Reading a designed interface on a CarD-like domain, one change at a time

Our target today is a CarD-like/TRCF RNAP-interacting domain-containing protein from Bacteria; proteins of the CarD family bind RNA polymerase and help regulate transcription. Everything here, structures and outcomes alike, is computed by a model and not measured at the bench, so whether any of these designs binds is unknown.

The target sequence: MNVKFKVGEKVIYPNHGIALIEEITQHTIEGKEKLFYSLRVLANNSLVMVPTANVKSVGLRNIISKRDVSKLYKILRNGNIETSSNWKGRFKENSTRMQSGSIYEAAEVLKCLFYLSQQKPLSYREKRMMERAKYLIVSEIAEVKKQPMEKVEEKIEKALNASLRLMTEH

The site combines two kinds of surface. One is built from strands and loops, with greasy residues such as target Ile29, Phe36, Leu47, Val48 and Met49 beside polar ones such as His16 and Asn44. The other is a helix carrying Tyr124, Lys127, Arg128 and Arg132, which is rich in positive charge.

The binder is a 63-residue minibinder, and the first working design is this one: DEEIRRMLEKLKEKQRRVMRELREALKNGGSEEIIEELLAMVAKLADAIQYLQGELDERYFFQ

A model of the two together, with the target as the first chain:
Amino acid sequence: MNVKFKVGEKVIYPNHGIALIEEITQHTIEGKEKLFYSLRVLANNSLVMVPTANVKSVGLRNIISKRDVSKLYKILRNGNIETSSNWKGRFKENSTRMQSGSIYEAAEVLKCLFYLSQQKPLSYREKRMMERAKYLIVSEIAEVKKQPMEKVEEKIEKALNASLRLMTEH
Amino acid sequence: DEEIRRMLEKLKEKQRRVMRELREALKNGGSEEIIEELLAMVAKLADAIQYLQGELDERYFFQ
């Protein structure tokens, strides 16, 4: 079987952030040989194992490029903030976006919750989701750019405020 | 904080135990269904660990 990632490579595990490929192992299951990644989530040292055949369905991906970082900042500041009128539907939609593994989906969640937080206090669950979306974006950009997370956080907050200013014409 | 740290350590310990069970099932030719269940359990424990870690980190950065 062809493997996408190598031992020692850093990847993104959806909703968890940066994980390290520590091991690739081969096992025979019901007469078929299968390969497995052993991952360590760097934020909390928890371990997961992912069959190499499940990379796409799990949403395991490479860390984004420097060019993608530039695109991400552009999206964060663009003033296009998607909000729904129903908080239950909104929370479920944002939860799904967070599980997608896409940093751009996490950016849309962050923009949405940031905007709402400026209107009134977020619920506990929304506050936790906003902080998680920010963590996922900040930590990945910090890895790509080799910058302290605090500096990246400041840049993201500036982008979000610019986006808010563009949206609030009324 | 100390209570959340204890719960977090217990979850990590359980994840290590389930991981050992998973590796044993893989070595001994366990059924695909059993292996998938153990994989899912490890992932669910990772989700729970992330949740509790977030509780701890939020308190640390409280404003």

In its modelled pose, helix 1 lays Met19, Leu22 and Leu26 on the greasy strands, while Lys12 and Gln15 hydrogen-bond to the target's backbone. Helix 2 adds Ile35, Leu39 and Val42, then turns polar towards its end, where Asp47, Gln50 and Glu55 meet target His16, Tyr124 and Arg128. At each step, ask yourself what the change should do before I tell you.

The first step makes three changes: valine 42 to tyrosine, alanine 46 to valine, and glutamine 50 to leucine. Val42 packs against target Val48, Ala46 makes only light contact, and Gln50 hydrogen-bonds to His16 and to the backbone of Asn15 while resting on Arg132. Predicted affinity decreases sharply, and the working design stays. The pose shifts. Tyr42 gains a hydrogen bond to the backbone of target Leu47 and Val46 packs more fully, but Leu50 has only packing to offer. Its lost hydrogen bonds may matter, though three changes together can't tell us.

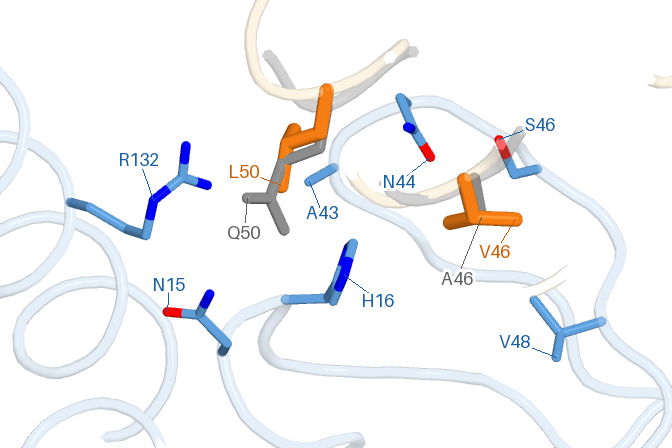
Glutamine 50 to leucine and alanine 46 to valine, old side chains gray and new ones orange, near target His16, Asn44, Val48 and Arg132 in blue. Only one of the repeated predictions is pictured each time, with dashes for its possible hydrogen bonds; the description keeps to bonds found in a majority of the models.

The second step is glutamine 50 to leucine alone, so the same two hydrogen bonds are at stake. The variant comes out far behind in the prediction, and we keep what we have. Leu50 now sits among target Tyr13, His16, Val41 and Val48 in a shifted pose. It finds plenty of packing, so the likely cost is the polar bonding that leucine cannot supply.

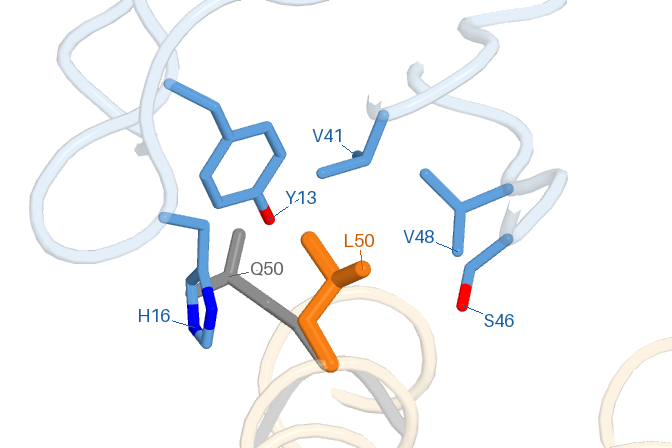
Glutamine 50 to leucine, with the old binder laid onto the new pose, near target Tyr13, His16, Val41, Ser46 and Val48.

Step three changes leucine 26 to tyrosine, isoleucine 35 to aspartate, and leucine 39 to glutamine. Leu26 sits on target His27, Ile29, Phe36 and Met49; Ile35 covers Ile29; Leu39 covers Met49 and Pro51. The modelled interaction becomes much weaker, and the working design is unchanged. The model no longer settles on a trustworthy placement, so there are no new contacts to read. Putting polar groups against a greasy surface is a plausible cause, with the blame unassigned among the three.

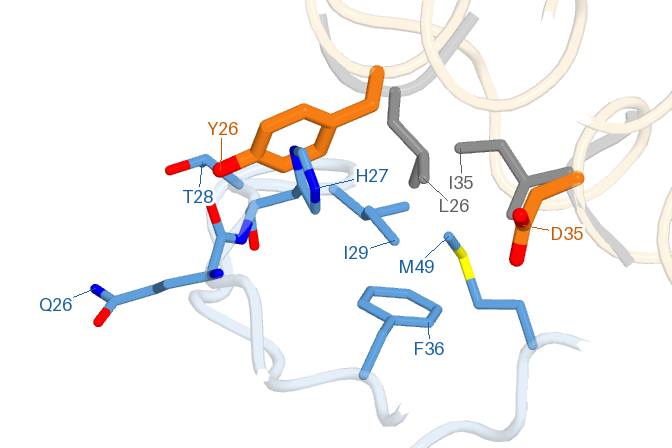
Leucine 26 to tyrosine and isoleucine 35 to aspartate, laid onto the earlier design's pose, near target His27, Ile29, Phe36 and Met49.

Step four is glutamate 58 to aspartate, near the end of helix 2, where Glu58 only grazes target Tyr124. Predicted affinity is about level, and the change is not carried forward. Asp58 is just as loosely placed, near Tyr124, Arg128 and Glu131. The charge is the same and the contact was slight to begin with, which probably explains the small effect.

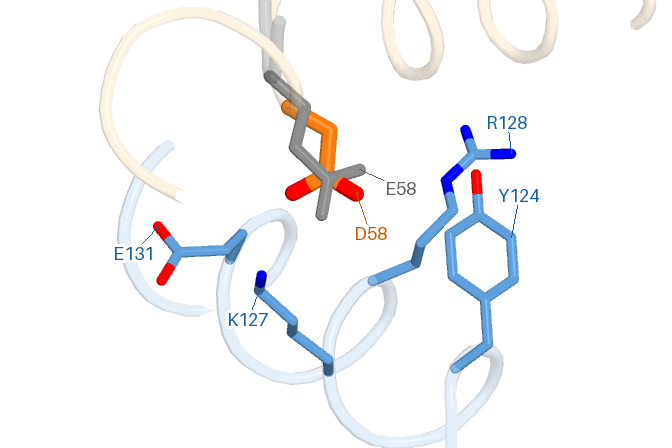
Glutamate 58 to aspartate, near target Tyr124, Lys127, Arg128 and Glu131.

Step five takes leucine 26 to valine, a modest trim at the residue that touches His27, Ile29, Phe36 and Met49 on the target. It is expected to hurt, and by a large margin, so Leu26 stays. Val26 still reaches His27 and Phe36 but no longer packs on Ile29 or Met49. The smaller side chain likely fills this greasy patch less well.

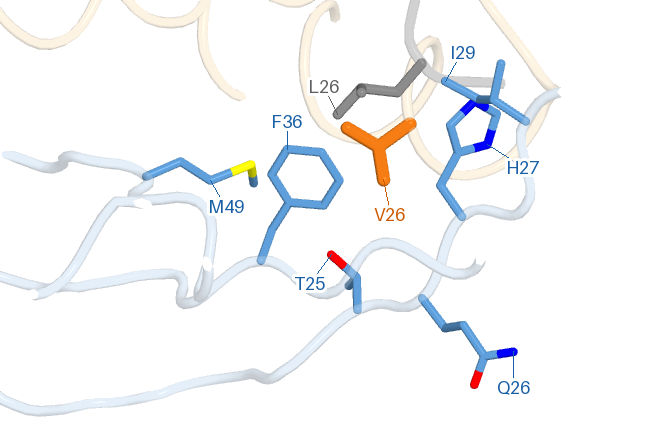
Leucine 26 to valine, near target His27, Ile29, Phe36 and Met49.

Step six is lysine 12 to leucine on helix 1. The lysine side chain hydrogen-bonds to the backbone of target Asn44. The variant falls far behind in the prediction, and lysine is kept. No reliable pose comes back, so the new contacts are unknown. Leucine cannot make that hydrogen bond, which is a reasonable suspect.

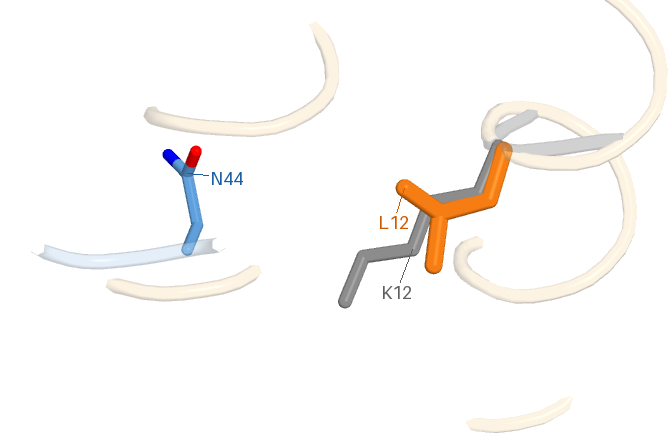
Lysine 12 to leucine, laid onto the earlier design's pose, near target Asn44.

Step seven is tyrosine 51 to serine on helix 2. Tyr51 packs its side chain on target Arg128, and its own backbone hydrogen-bonds to that same arginine. The prediction barely moves, and the working design stands. Ser51 keeps the backbone hydrogen bond while the packing goes. Since that bond doesn't come from the side chain, its survival may be why the loss of the ring costs so little.

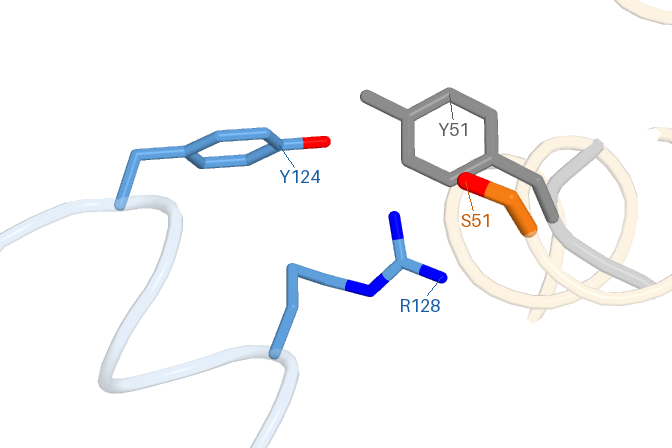
Tyrosine 51 to serine, near target Tyr124 and Arg128.

Step eight combines methionine 19 to isoleucine, leucine 26 to threonine, and glutamine 50 to leucine. Met19 packs on target Leu47, Val48 and Met49; the other two make the greasy and polar contacts we have already met. The modelled interaction weakens greatly, and nothing is carried forward. The pose is too uncertain to interpret. Threonine is smaller and more polar than leucine, which fits poorly with a greasy patch, but the three effects can't be separated.

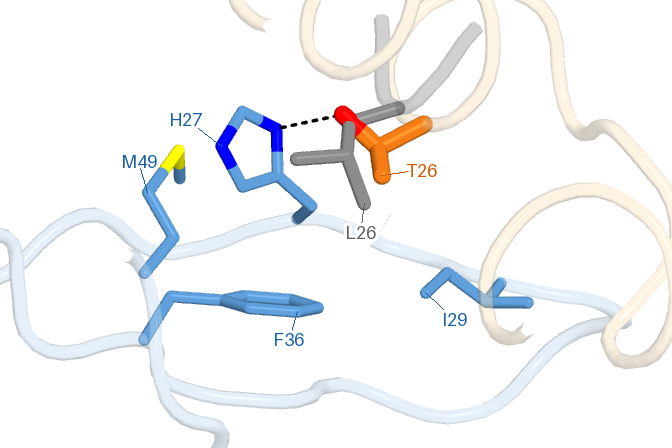
Leucine 26 to threonine, near target His27, Ile29, Phe36 and Met49.

Step nine is isoleucine 35 to arginine, at the start of helix 2, where Ile35 packs on target Ile29. Predicted affinity drops steeply, and isoleucine remains. Again the model gives no dependable placement. A charged side chain is probably a poor partner for the greasy Ile29.

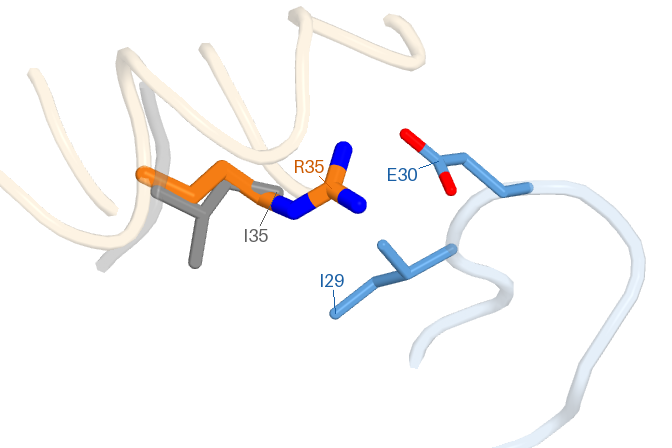
Isoleucine 35 to arginine, laid onto the earlier design's pose, near target Ile29 and Glu30.

Step ten is glycine 54 to glutamate, towards the end of helix 2. Gly54 has no side chain to offer and only brushes target Arg128. The variant comes out ahead in the prediction and becomes the new working design. Glu54 forms salt bridges with both Arg128 and Arg132. Elsewhere, the binder's Gln15 now packs on target Ser46, and the binder's Arg23 pairs with the target's Glu23. A negative charge facing two positive ones is the likely source of the gain.

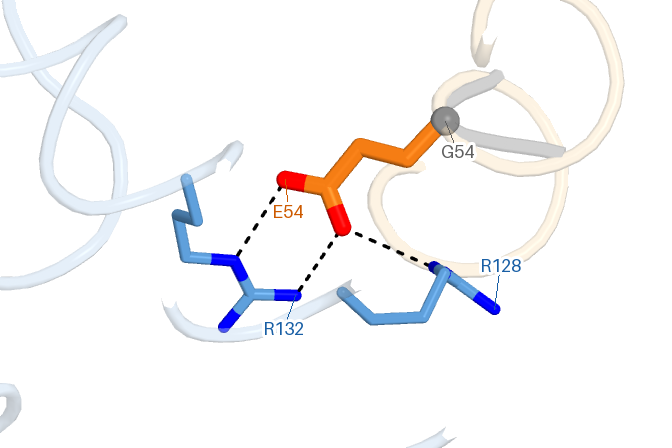
Glycine 54 to glutamate, near target Arg128 and Arg132.

Step eleven returns to position 26, with leucine to alanine in the glutamate 54 design. Leu26 still covers His27, Ile29, Phe36 and Met49. This is expected to hurt badly, and the working design holds. Ala26 reaches only Ile29, the pose shifts, and the binder's Glu32 loses its packing on Ile29 as well. Alanine is probably too small to fill the patch.

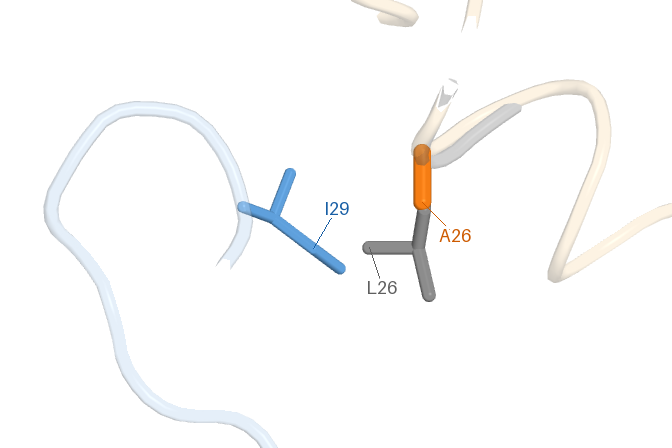
Leucine 26 to alanine, with the old binder laid onto the new pose, near target Ile29.

Step twelve is glutamate 55 to aspartate. Glu55 hydrogen-bonds to target Tyr124. The two versions are nearly tied in the prediction, and glutamate stays. Asp55 keeps the hydrogen bond and also shows a salt bridge with Arg128. Either acid seems able to serve here, as both carry the same charge.

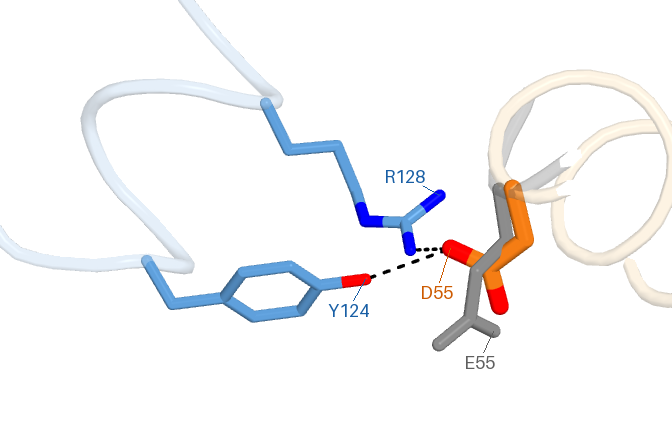
Glutamate 55 to aspartate, near target Tyr124 and Arg128.

Step thirteen brings glutamine 50 to leucine, glutamate 58 to alanine, and phenylalanine 62 to asparagine. In the current pose Gln50 hydrogen-bonds to target Arg132 and the backbone of Asn15, Glu58 sits near the like-charged Glu131, and Phe62 packs on Lys134. Predicted affinity decreases by a wide margin, and all three changes are dropped. Leu50 packs on Tyr13, His16, Val41 and Val48 in a different pose, Ala58 touches little, and Asn62 has no lasting contact. The lost bonding at position 50 is a fair suspect, since leucine alone there fared just as badly in the earlier design.

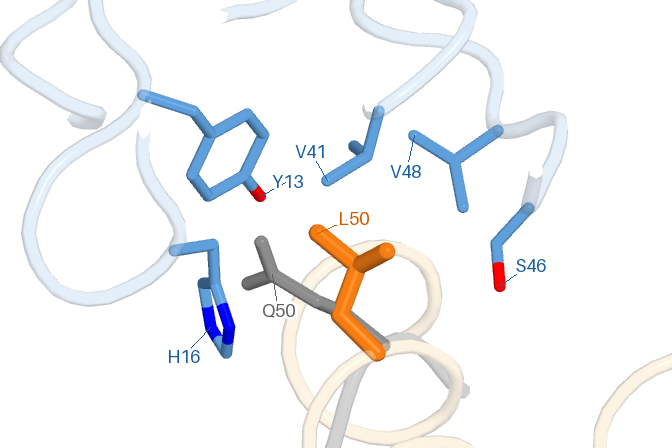
Glutamine 50 to leucine, with the old binder laid onto the new pose, near target Tyr13, His16, Val41, Ser46 and Val48.

Step fourteen changes lysine 27 to methionine, aspartate 47 to glutamate, and isoleucine 49 to valine. Lys27 only skims target His27, Asp47 hydrogen-bonds to His16, and Ile49 packs on Asn44 and Ser46. The modelled interaction gets much weaker, and the working design is untouched. These look like gentle swaps, yet the pose is lost, and the contacts don't explain why or which change is responsible.

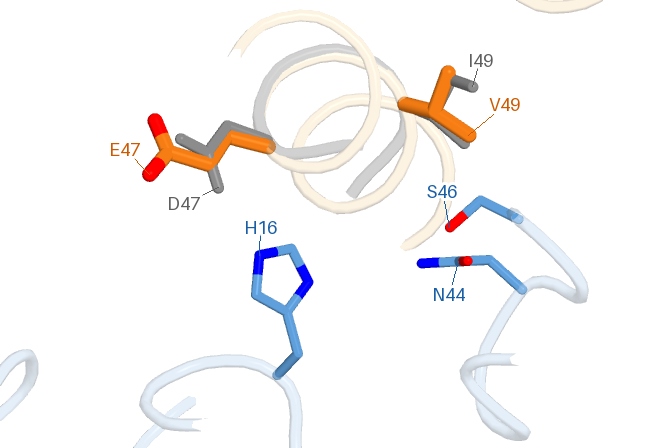
Isoleucine 49 to valine and aspartate 47 to glutamate, laid onto the earlier design's pose, near target His16, Asn44 and Ser46.

Step fifteen is phenylalanine 61 to asparagine, in the tail after helix 2, where Phe61 packs on target Tyr135. The prediction hardly changes, and phenylalanine stays. Asn61 makes no stable contact with the target, so the aromatic packing at this edge appears to contribute little.

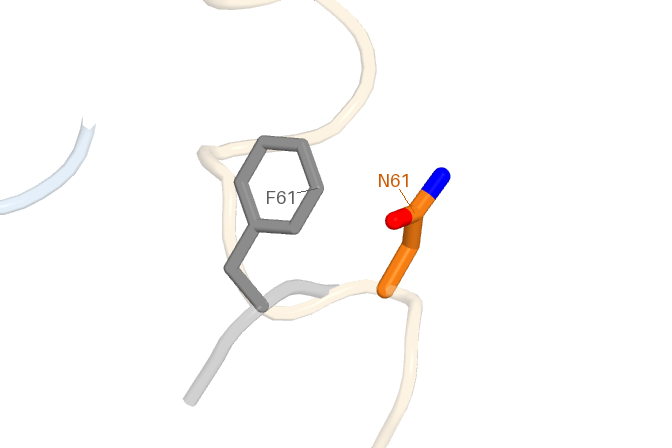
Phenylalanine 61 to asparagine, with the old binder laid onto the new pose and no target residue close enough to be drawn.

Step sixteen makes three changes on helix 1: glutamine 15 to asparagine, methionine 19 to phenylalanine, and lysine 27 to arginine. Gln15 packs on target Ser46 and hydrogen-bonds to the backbone of Leu47, Met19 covers Leu47, Val48 and Met49, and Lys27 scarcely meets His27. Together they are expected to help, and the trio joins glutamate 54 in the new working design. Asn15 keeps the hydrogen bond and adds packing on Leu47, Phe19 extends to Ser38, and Arg27 touches no more than lysine did. The larger aromatic at 19 may contribute, but no variant separates the three.

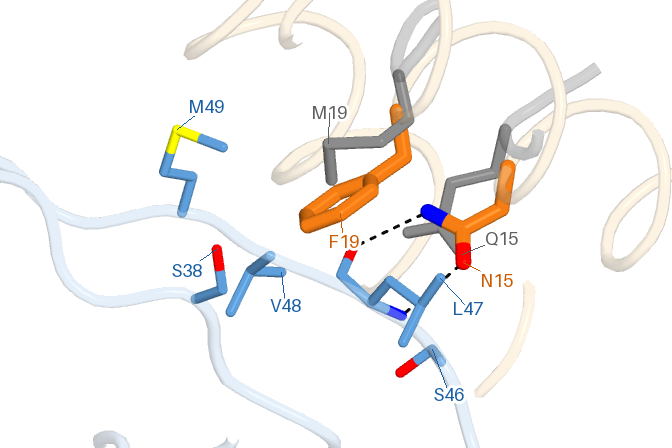
Methionine 19 to phenylalanine and glutamine 15 to asparagine, near target Ser38, Ser46, Leu47, Val48 and Met49.

Step seventeen is glutamate 32 to phenylalanine. Glu32 forms a salt bridge with target Lys34 and packs on Ile29 and Glu30, with its backbone hydrogen-bonded to Glu30, whose like charge sits close by. The outcome is roughly even, and glutamate is retained. Phe32 keeps the packing but loses the salt bridge and the backbone hydrogen bond. Relief from the like charge may offset some of that loss.

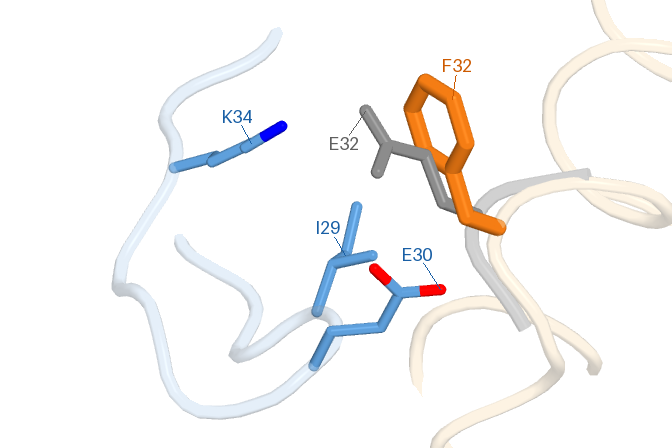
Glutamate 32 to phenylalanine, near target Ile29, Glu30 and Lys34.

Step eighteen combines glutamate 32 to aspartate, valine 42 to alanine, and tyrosine 51 to glutamate. Glu32 has the contacts just described, Val42 packs on target Val48, and Tyr51 packs on Arg128 with its backbone bonded there. Predicted affinity stays about where it was, so the changes are left out. Asp32 keeps only the salt bridge with Lys34, Ala42 has little contact, and Glu51 adds salt bridges with Arg128 and Arg132 while keeping the backbone bond. New charge pairing may balance lost packing, though the parts can't be scored separately.

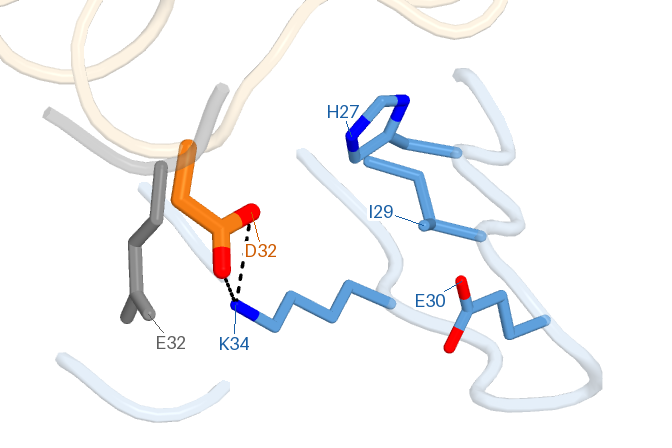
Glutamate 32 to aspartate, near target His27, Ile29, Glu30 and Lys34.

That was the last step. The best design overall is the one from step sixteen, predicted to bind better than the start, with four changes in all: glutamine 15 to asparagine, methionine 19 to phenylalanine, lysine 27 to arginine, and glycine 54 to glutamate.

The final sequence: DEEIRRMLEKLKEKNRRVFRELREALRNGGSEEIIEELLAMVAKLADAIQYLQEELDERYFFQ

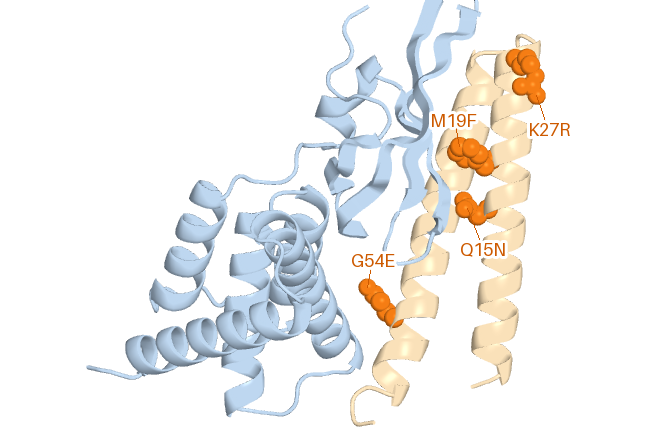
The whole final complex, with the target pale blue, the binder pale orange, and the side chains that differ from the start shown as orange spheres.

So what does this target want from a binder, as far as the predictions go? On the greasy strands they favor a full-sized nonpolar side chain at position 26. Leucine covers target His27, Ile29, Phe36 and Met49, and valine or alanine alone is costly. Position 35 favors isoleucine over arginine against Ile29. Position 19 suits a large nonpolar residue; phenylalanine sits in the best design, though its own share of the gain is unproven.

Polar positions matter as much. At 50 the predictions favor glutamine, which can hydrogen-bond around target Asn15, His16 and Arg132; leucine there fares badly alone and in every combination tried. At 12 they favor lysine, bonded to the backbone of Asn44, over leucine. Facing Arg128 and Arg132, they favor negative charge: glutamate at 54 helps by itself, and at 55 glutamate and aspartate do equally well.

Some positions look forgiving. Serine at 51, aspartate at 58, asparagine at 61 and phenylalanine at 32 each leave the prediction about level, so these are places to look for other properties, such as solubility. For 39, 42, 46, 47, 49 and 62, changes were only seen in company, so their individual worth stays open. What to avoid, then, is trimming leucine 26, placing charge against Ile29, or giving up the hydrogen bonds at 12 and 50 for grease.